Reshaping a minibinder against phosphoglycerate mutase

The starting design is a 76-residue helical minibinder that rests two of its helices against phosphoglycerate mutase from Bacillales. Every structure and every verdict on binding here comes from computation, not from experiment.

Target sequence: MNPSLLDSLRQGGYILYVRHGEATAGEDQPNLELGDCSTQRNLSGEGRRQAEAFGEAIRRLHIPVQSPVLAGPLCRTRETAELAFGEENVQIDPFWIRIYRLSGDVTPSEREAALAALTSILEKTPPLGTNQVIVAHSFPKGVGLDEIPNLGTVVVKPKGQGRGYEVAGRISLAELLSAR

Starting binder sequence: MSFPGDSPRAVELRAQMYRYMAELNRLRRESKDREKRRRLLNALVETHLVASDPDATDEQLEAMAARASALLDAFR

Structure prediction before any mutation:
């Protein structure tokens, strides 16, 4: 990992957009119920270990994280955040259902609205001296924050409401785990 | 939180529902009861689906705001 980026993360001011850990093969059921993990594609054993390792690495590297962390409502995003940071430190934001749906059959209007809302979220600077973690989903290639590997992090620098954001870096789980 | 074409009432109802969602999240974080946490998650999502729908009518927003308030009261 770039040492300059790590030093910047220690100072705070970023949104850390993180994809959930590895999930089992298959698909969510057509009758998806957000409160019922049996209807969903869930974290694998490896995915759960990845989530725990991610949280441990954030603490070991002294990266400040605002509490609560934000997660999507699907079991795999919620549980990734809970395993990494503790369930009492996780707030659910159902907005991330709309990002989840970008990989399925959405209308152009729904896609445009979801991406506009994404931009609005990513423009908001976290409180001074901290980073805001969001645990959610990868994007289709060329859409939003692009494809993200399991427990991969897109480091977002907000520019302020109505002023956009920039991607300051991308960190794989392997890179995070190997950092000093 | 508001959309082009929202009436002043719609703007207020959406804002109210987002305030309810913040409280539902707080109650969820405070609970150790797995079934209560599941029910709070469902209430949160149900509220969001209407509050964030740009095509929701004022009547639909009023109904969901009232329902979200009732759901909150049931958990307190």
């Amino acid at each position: 990992m770039n040492p300059s980026l790590l030093d910047s993360l220690r100072q705070g001011g970023y949104i850390l957009y993180v994809r959930h850990g590895e999930a089992t093969a298959g698909e969510d059921q057509p009758n998806l119920e957000l409160g019922d993990c049996s209807t969903q594609r869930n974290l694998s054993g490896e995915g759960r270990r990845q989530a725990e390792a991610f949280g441990e690495a954030i603490r070991r590297l002294h990266i400040p994280v605002q509490s609560p962390v934000l997660a999507g409502p699907l079991c795999r995003t919620r549980e990734t955040a809970e395993l990494a940071f503790g369930e009492e430190n996780v707030q659910i934001d159902p907005f991330w259902i709309r990002i989840y749906r970008l990989s399925g059959d959405v209308t152009p209007s729904e896609r445009e609205a979801a991406l506009a809302a994404l931009t609005s979220i990513l423009e908001k600077t976290p409180p001074l001296g901290t980073n805001q973690v969001i645990v959610a989903h990868s994007f289709p290639k060329g859409v939003g924050l692009d494809e993200i590997p399991n427990l991969g992090t897109v480091v977002v620098k907000p520019k302020g409401q109505g002023r956009g954001y920039e991607v300051a870096g991308r960190i794989s789980l392997a890179e995070l785990l190997s950092a000093r | 939180m508001s959309f082009p074409g929202d009436s002043p009432r719609a703007v207020e109802l959406r804002a109210q529902m987002y305030r309810y969602m913040a409280e539902l999240n707080r109650l969820r974080r405070e609970s150790k009861d797995r079934e209560k946490r599941r029910r709070l998650l469902n209430a949160l999502v149900e509220t969001h689906l209407v509050a964030s729908d740009p095509d929701a009518t004022d009547e639909q927003l009023e109904a969901m705001a009232a329902r979200a308030s009732a759901l909150l009261d049931a958990f307190r």

The binder's first helix lies along a target strand at Val90, Gln91 and Ile92. Its second helix runs from the target's loop residues Leu34, Gly35 and Pro73 toward a helical stretch bearing Pro94, Phe95 and Arg98. Each candidate makes replacements in the parent, the best binder so far, and is compared with it.

The first candidate combines Arg37→Tyr and Ser52→Gln in the second helix. Arg37 forms a salt bridge with target Glu82 and touches Glu87, while Ser52 hydrogen-bonds to target Arg98. Predicted affinity is far lower, and the parent stays. No reliable bound structure emerges, so the cause is uncertain, though losing a charge pair and lengthening a short hydrogen-bonding side chain could both hurt.

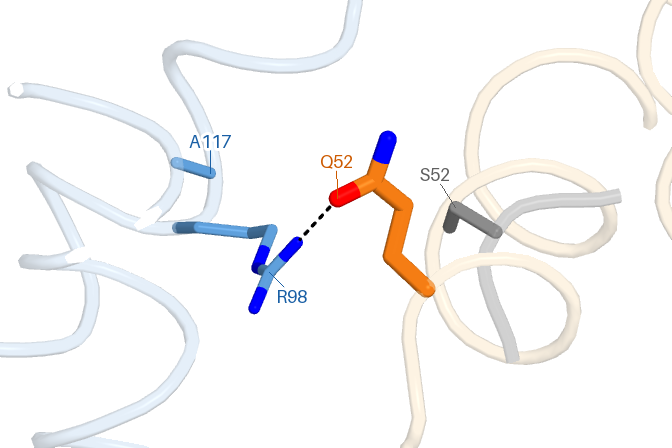
Binder Ser52→Gln is shown with the old side chain in gray, the new one in orange, and target Arg98 and Ala117 in blue. The close-ups each come from a single predicted structure, whose polar contacts are dashed; a bond that most other predictions lack is treated as absent in the text.

Next come Asn25→Asp and Leu41→Lys. Asn25, in the first helix, hydrogen-bonds to the backbone of target Ile92, and Leu41 nestles against target Pro73 and Ile92. The predicted loss is large, and both are discarded. The binder cannot be placed with confidence. Aspartate lacks asparagine's hydrogen-bond donor and lysine brings charge to a nonpolar patch, so either may be responsible.

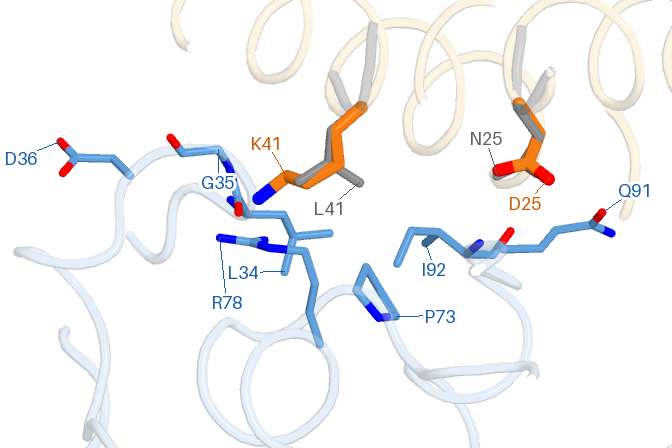
Leu41→Lys and Asn25→Asp are overlaid on the parent's pose near target Leu34, Pro73, Gln91 and Ile92.

Leu41→Met revisits that patch, together with Asn42→Ser, whose original amide hydrogen-bonds to the backbone of target Gly35. This candidate ranks lower and is set aside. Methionine keeps the leucine's partners and adds target Leu34, but serine only grazes Gly35. Serine may be too short to make the bond, although methionine could share the blame.

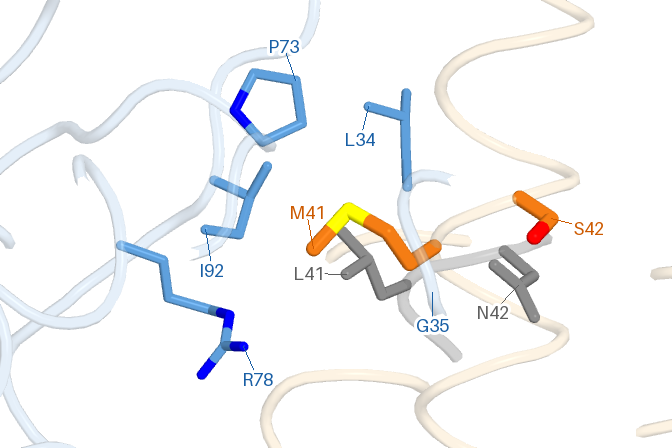
Leu41→Met and Asn42→Ser appear with target Leu34, Gly35, Pro73 and Ile92.

Leu44→Phe enlarges a residue that brushes target Ile92 and Pro94, and Ser52→Gln again alters the partner of target Arg98. Predicted affinity decreases sharply, leaving the parent in place. There is no dependable pose to inspect. Both candidates containing Gln52 fare alike, which casts suspicion on it without isolating it.

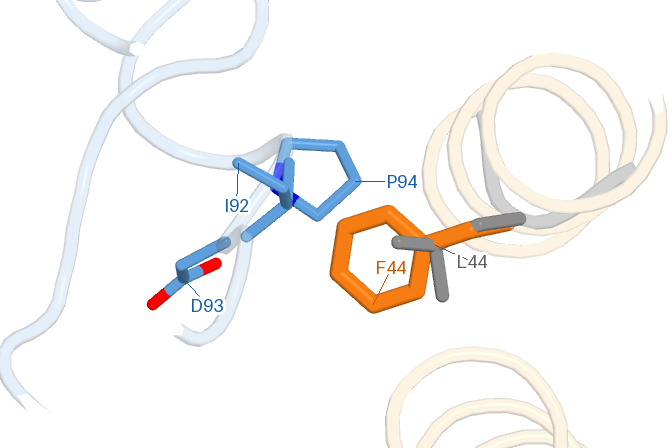
Leu44→Phe is overlaid on the parent's pose beside target Ile92, Asp93 and Pro94.

Asn25→Arg changes the residue lying against target Gln91 and Ile92, while Asp73→Glu changes a third-helix position with no lasting target contact. Predicted affinity is higher, and this becomes the parent. Arg25 retains the Gln91 contact and the Ile92 backbone bond, and Glu73 remains unengaged. Elsewhere, binder Val45 and Leu49 reach target Ile97 and binder Phe3 meets target Ala113, while binder Arg28 loses its salt bridge to target Glu82. The added nonpolar contact may explain the gain, but neither replacement can claim it alone.

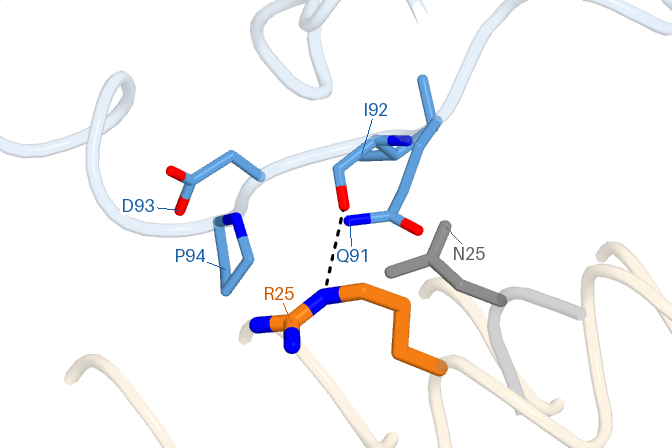
Asn25→Arg is drawn with target Gln91, Ile92, Asp93 and Pro94.

Val45→Tyr and His48→Trp sit along the second helix, where Val45 touches target Leu34, Pro73 and Ile97, and His48 rests on target Pro94 and Phe95. The result is a predicted loss, so neither is kept. Trp48 adds target Arg98, but Tyr45 gives up target Pro73, and binder Leu49 loses its contact with Ile97 and its backbone bond to Arg98. The larger rings plausibly prop their neighbors away from the surface.

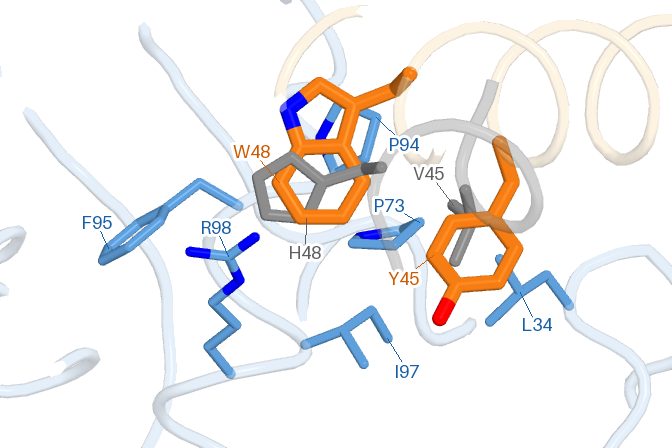
Val45→Tyr and His48→Trp are shown among target Leu34, Pro73, Pro94, Phe95, Ile97 and Arg98.

Arg37→Pro and Arg38→Asp lie near the start of that helix. Arg37 now pairs with target Glu87, and Arg38 leans on target Gly35. The candidate ranks far lower and is dropped. Its placement is unresolved, but proline cannot form the salt bridge and may disturb the helix, while aspartate could be repelled by the acidic target loop around Gly35.

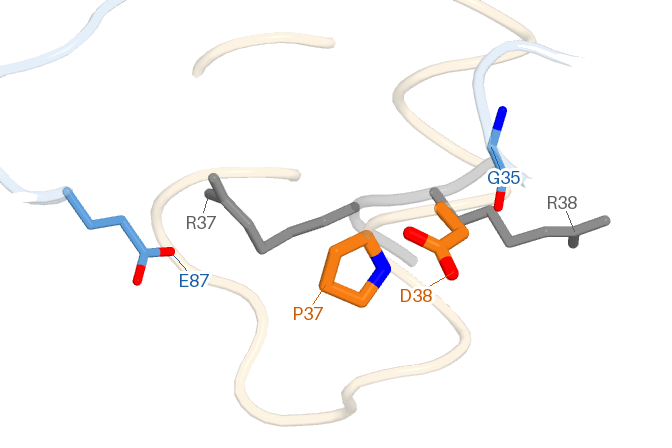
Arg37→Pro and Arg38→Asp appear with target Gly35 and Glu87.

Arg29→Gln alters a first-helix residue that skims target Gln91, and Leu44→Met alters one resting on target Pro94. Predicted affinity increases, and both pass into the new parent. The new side chains make essentially the same contacts as the old, which leaves the gain unexplained.

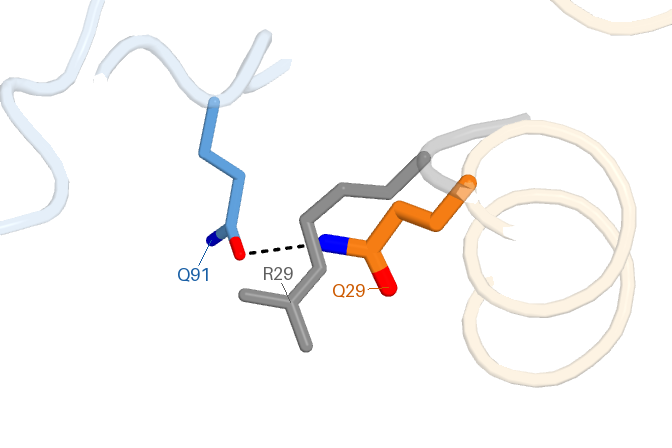
Arg29→Gln is shown beside target Gln91.

The next pair is Arg28→Tyr and Arg38→His. Arg28 hardly reaches target Ile92, whereas Arg38 forms a salt bridge with target Glu33 and touches Gly35. A predicted gain makes this candidate the parent. Tyr28 lies against Ile92, and His38 trades the salt bridge for a hydrogen bond to the Gly35 backbone. Binder Leu41 also picks up target Leu34 and Pro73, and binder Asn42 bonds to the Leu34 backbone. An aromatic ring probably suits the nonpolar isoleucine, though the gain belongs to the pair.

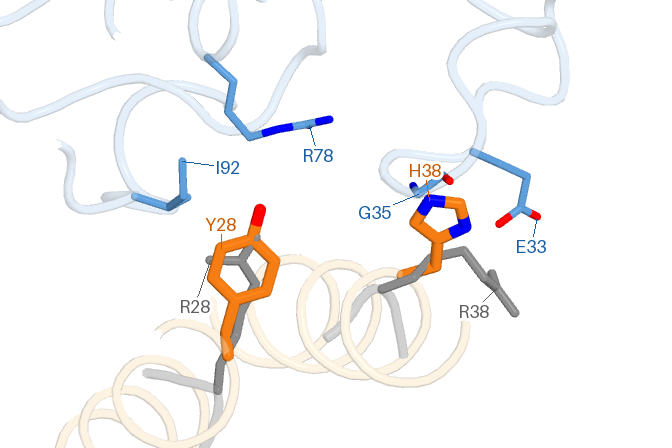
Arg28→Tyr and Arg38→His are drawn with target Glu33, Gly35, Arg78 and Ile92.

Asn42→Gln lengthens the amide bonded to the backbone of target Leu34 and Gly35. It comes with Pro54→Ser, in the loop after the second helix, where proline contacts target Ser109 and Ala113. Predicted affinity is lower, and the parent is retained. Gln42 holds only the Leu34 bond, Ser54 makes no stable contact, and binder Asp55 loses its hydrogen bond to Ser109. Proline's rigid ring may help seat this loop, and asparagine's length may better match the target backbone.

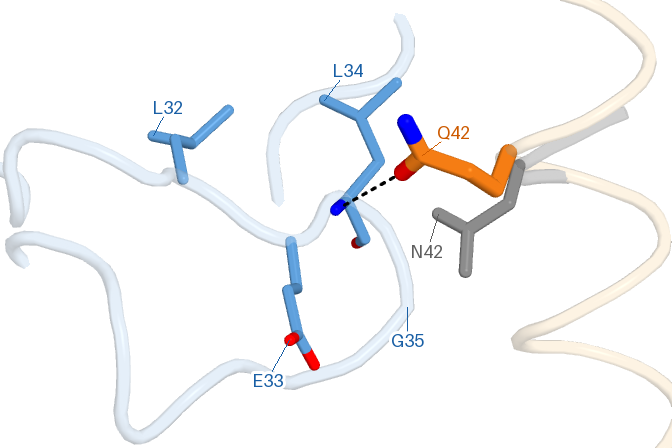
Asn42→Gln appears alongside target Leu32, Glu33, Leu34 and Gly35.

Met44→Tyr and Leu49→Phe introduce two rings. In this parent Met44 only brushes target Pro94, while Leu49 contacts target Ile97, Arg98 and Arg101, with a backbone hydrogen bond to Arg98. The candidate ranks lower and is not carried forward. Tyr44 reaches target Pro94, Phe95 and Ile97, and Phe49 exchanges Arg98 for target Tyr100. However, the binder shifts, and its first helix loses contacts with target Val90 and Gln91. Local additions seem to come at the expense of the overall fit.

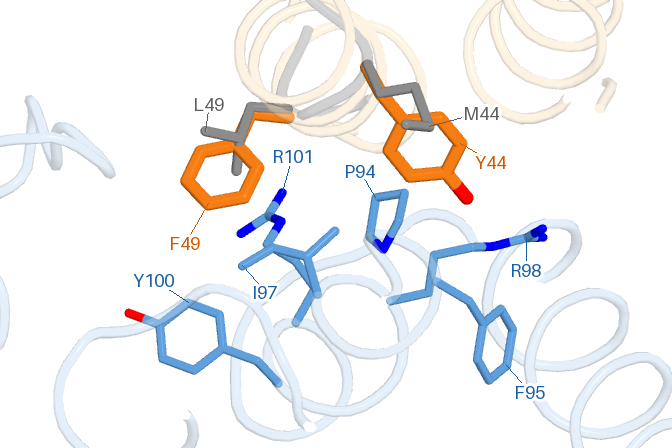
Met44→Tyr and Leu49→Phe are shown with the parent overlaid on the new pose, near target Pro94, Phe95, Ile97, Arg98, Tyr100 and Arg101.

Arg25→Trp changes the residue touching target Gln91, and Leu49→Met again changes the leucine spanning target Ile97, Arg98 and Arg101. A large predicted loss follows, and the parent stands. Trp25 adds target Ile92, but Met49 lets go of Ile97. Binder Phe3 and Leu41 also lose target Ala113 and Pro73, respectively. Leucine's branched shape may fit its site best, or tryptophan's bulk may unsettle the interface.

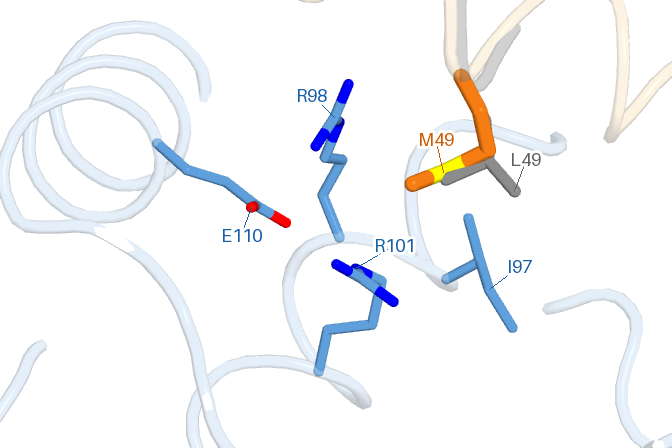
Leu49→Met is drawn with target Ile97, Arg98, Arg101 and Glu110.

His38→Arg is paired with Asp53→Asn. His38 hydrogen-bonds to the backbone of target Gly35, and the loop residue Asp53 grazes target Arg98. Predicted affinity is about the same, so the parent stays. Arg38 recovers the salt bridge to target Glu33, and Asn53 lightly touches target Glu110, but binder Arg37 loses its pairing with target Glu87. Such exchanges may roughly cancel.

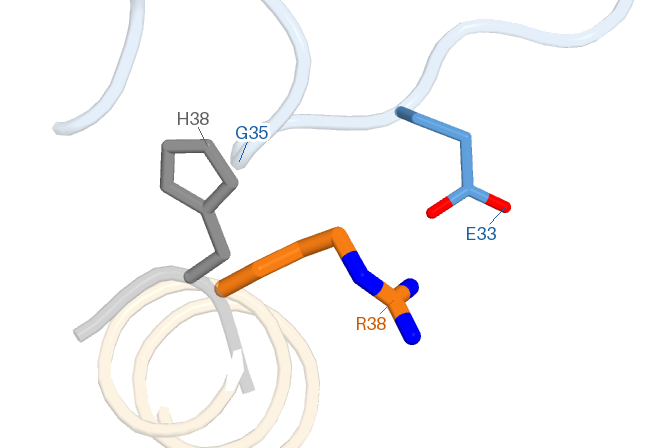
His38→Arg appears beside target Glu33 and Gly35.

Met21→Val and Arg25→Asn both shorten first-helix side chains. Met21 just reaches target Pro94, and Arg25 lies against target Gln91 but no longer bonds to Ile92. This candidate ranks higher and takes over as parent. Val21 remains marginal, while Asn25 restores the hydrogen bond to the Ile92 backbone, which may contribute. Position 25 has now changed in both directions within candidates that gain, so the accompanying replacements or the changed surroundings probably matter.

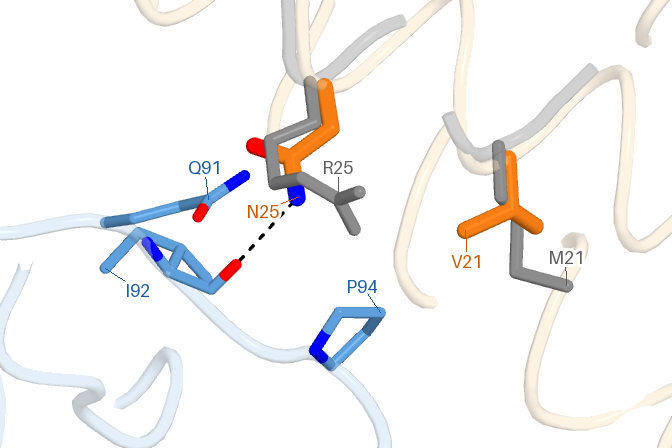
Met21→Val and Arg25→Asn are shown with target Gln91, Ile92 and Pro94.

Met44→His and Val45→Pro change adjacent residues. Both originals touch target Pro94, and Val45 also meets target Leu34, Pro73 and Ile97. Predicted affinity decreases greatly, and neither is adopted. No trustworthy complex is obtained. Proline in mid-helix removes a backbone hydrogen bond and likely distorts the binding face, while histidine adds polarity at a nonpolar site.

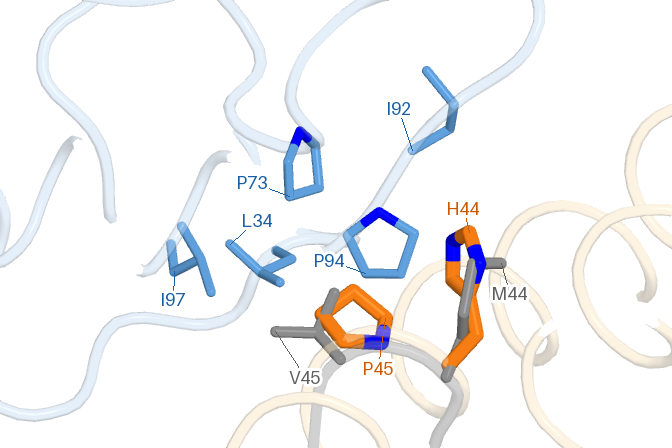
Met44→His and Val45→Pro are drawn among target Leu34, Pro73, Ile92, Pro94 and Ile97.

Gln29→Arg and His38→Arg restore two starting residues, at positions now touching target Gln91 and Gly35, respectively. The ranking is essentially unchanged, and the parent is kept. Arg29 hydrogen-bonds to Gln91 and touches target Pro68, and Arg38 pairs with target Glu33, while binder Val45 loses target Pro94. The new polar bonds may bring little net benefit because water competes for the same groups.

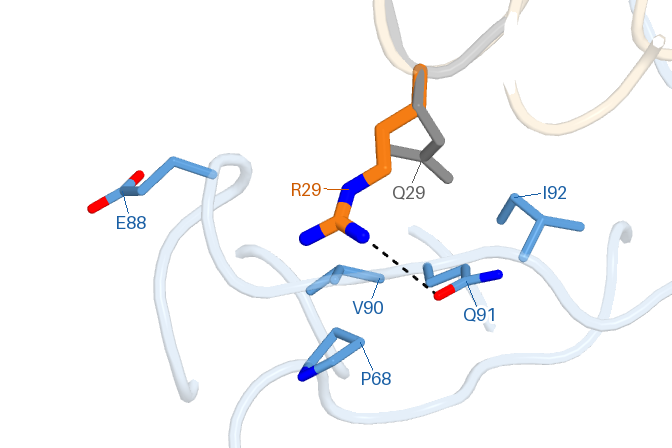
Gln29→Arg appears with target Pro68, Glu88, Val90, Gln91 and Ile92.

The best design overall is therefore the parent established by Met21→Val and Arg25→Asn. Its modelled interface is confident, and its predicted affinity is far higher than that of the starting design. It carries Met21→Val, Arg28→Tyr, Arg29→Gln, Arg38→His, Leu44→Met and Asp73→Glu, with position 25 back at asparagine.

Final binder sequence: MSFPGDSPRAVELRAQMYRYVAELNRLYQESKDREKRHRLLNAMVETHLVASDPDATDEQLEAMAARASALLEAFR

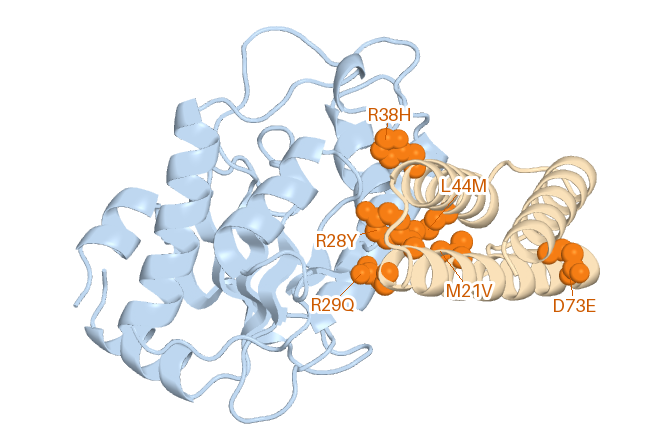
The whole final complex shows the target in pale blue and the binder in pale orange, with side chains that differ from the start as orange spheres.

For this target, the predictions favor a helix of moderately sized side chains against a largely nonpolar surface. Binder Leu41, Met44, Val45 and Leu49 cover target Leu34, Pro73, Ile92, Pro94 and Ile97, with binder His48 over target Pro94 and Phe95. Binder Tyr28 adds a ring against target Ile92, and binder Phe3 and Pro54 extend the interface to target Ala113.

Around that core, they favor short hydrogen-bonding side chains: binder Asn25 to the backbone of target Ile92, binder Asn42 to the backbone of target Leu34, and binder Ser52 to target Arg98. Binder Arg37 supplies a positive charge for target Glu87. Binder positions 29 and 38 appear more forgiving, accepting arginine as well as glutamine and histidine, respectively.

Because the replacements come in pairs, the cautions are inferences. The predictions disfavor proline in the binder's second helix, charge at position 41, aspartate at 25 or 38, glutamine at 52, a change of length at 42, and large aromatic rings at 25, 44, 45, 48 or 49, where a new contact can cost existing ones elsewhere.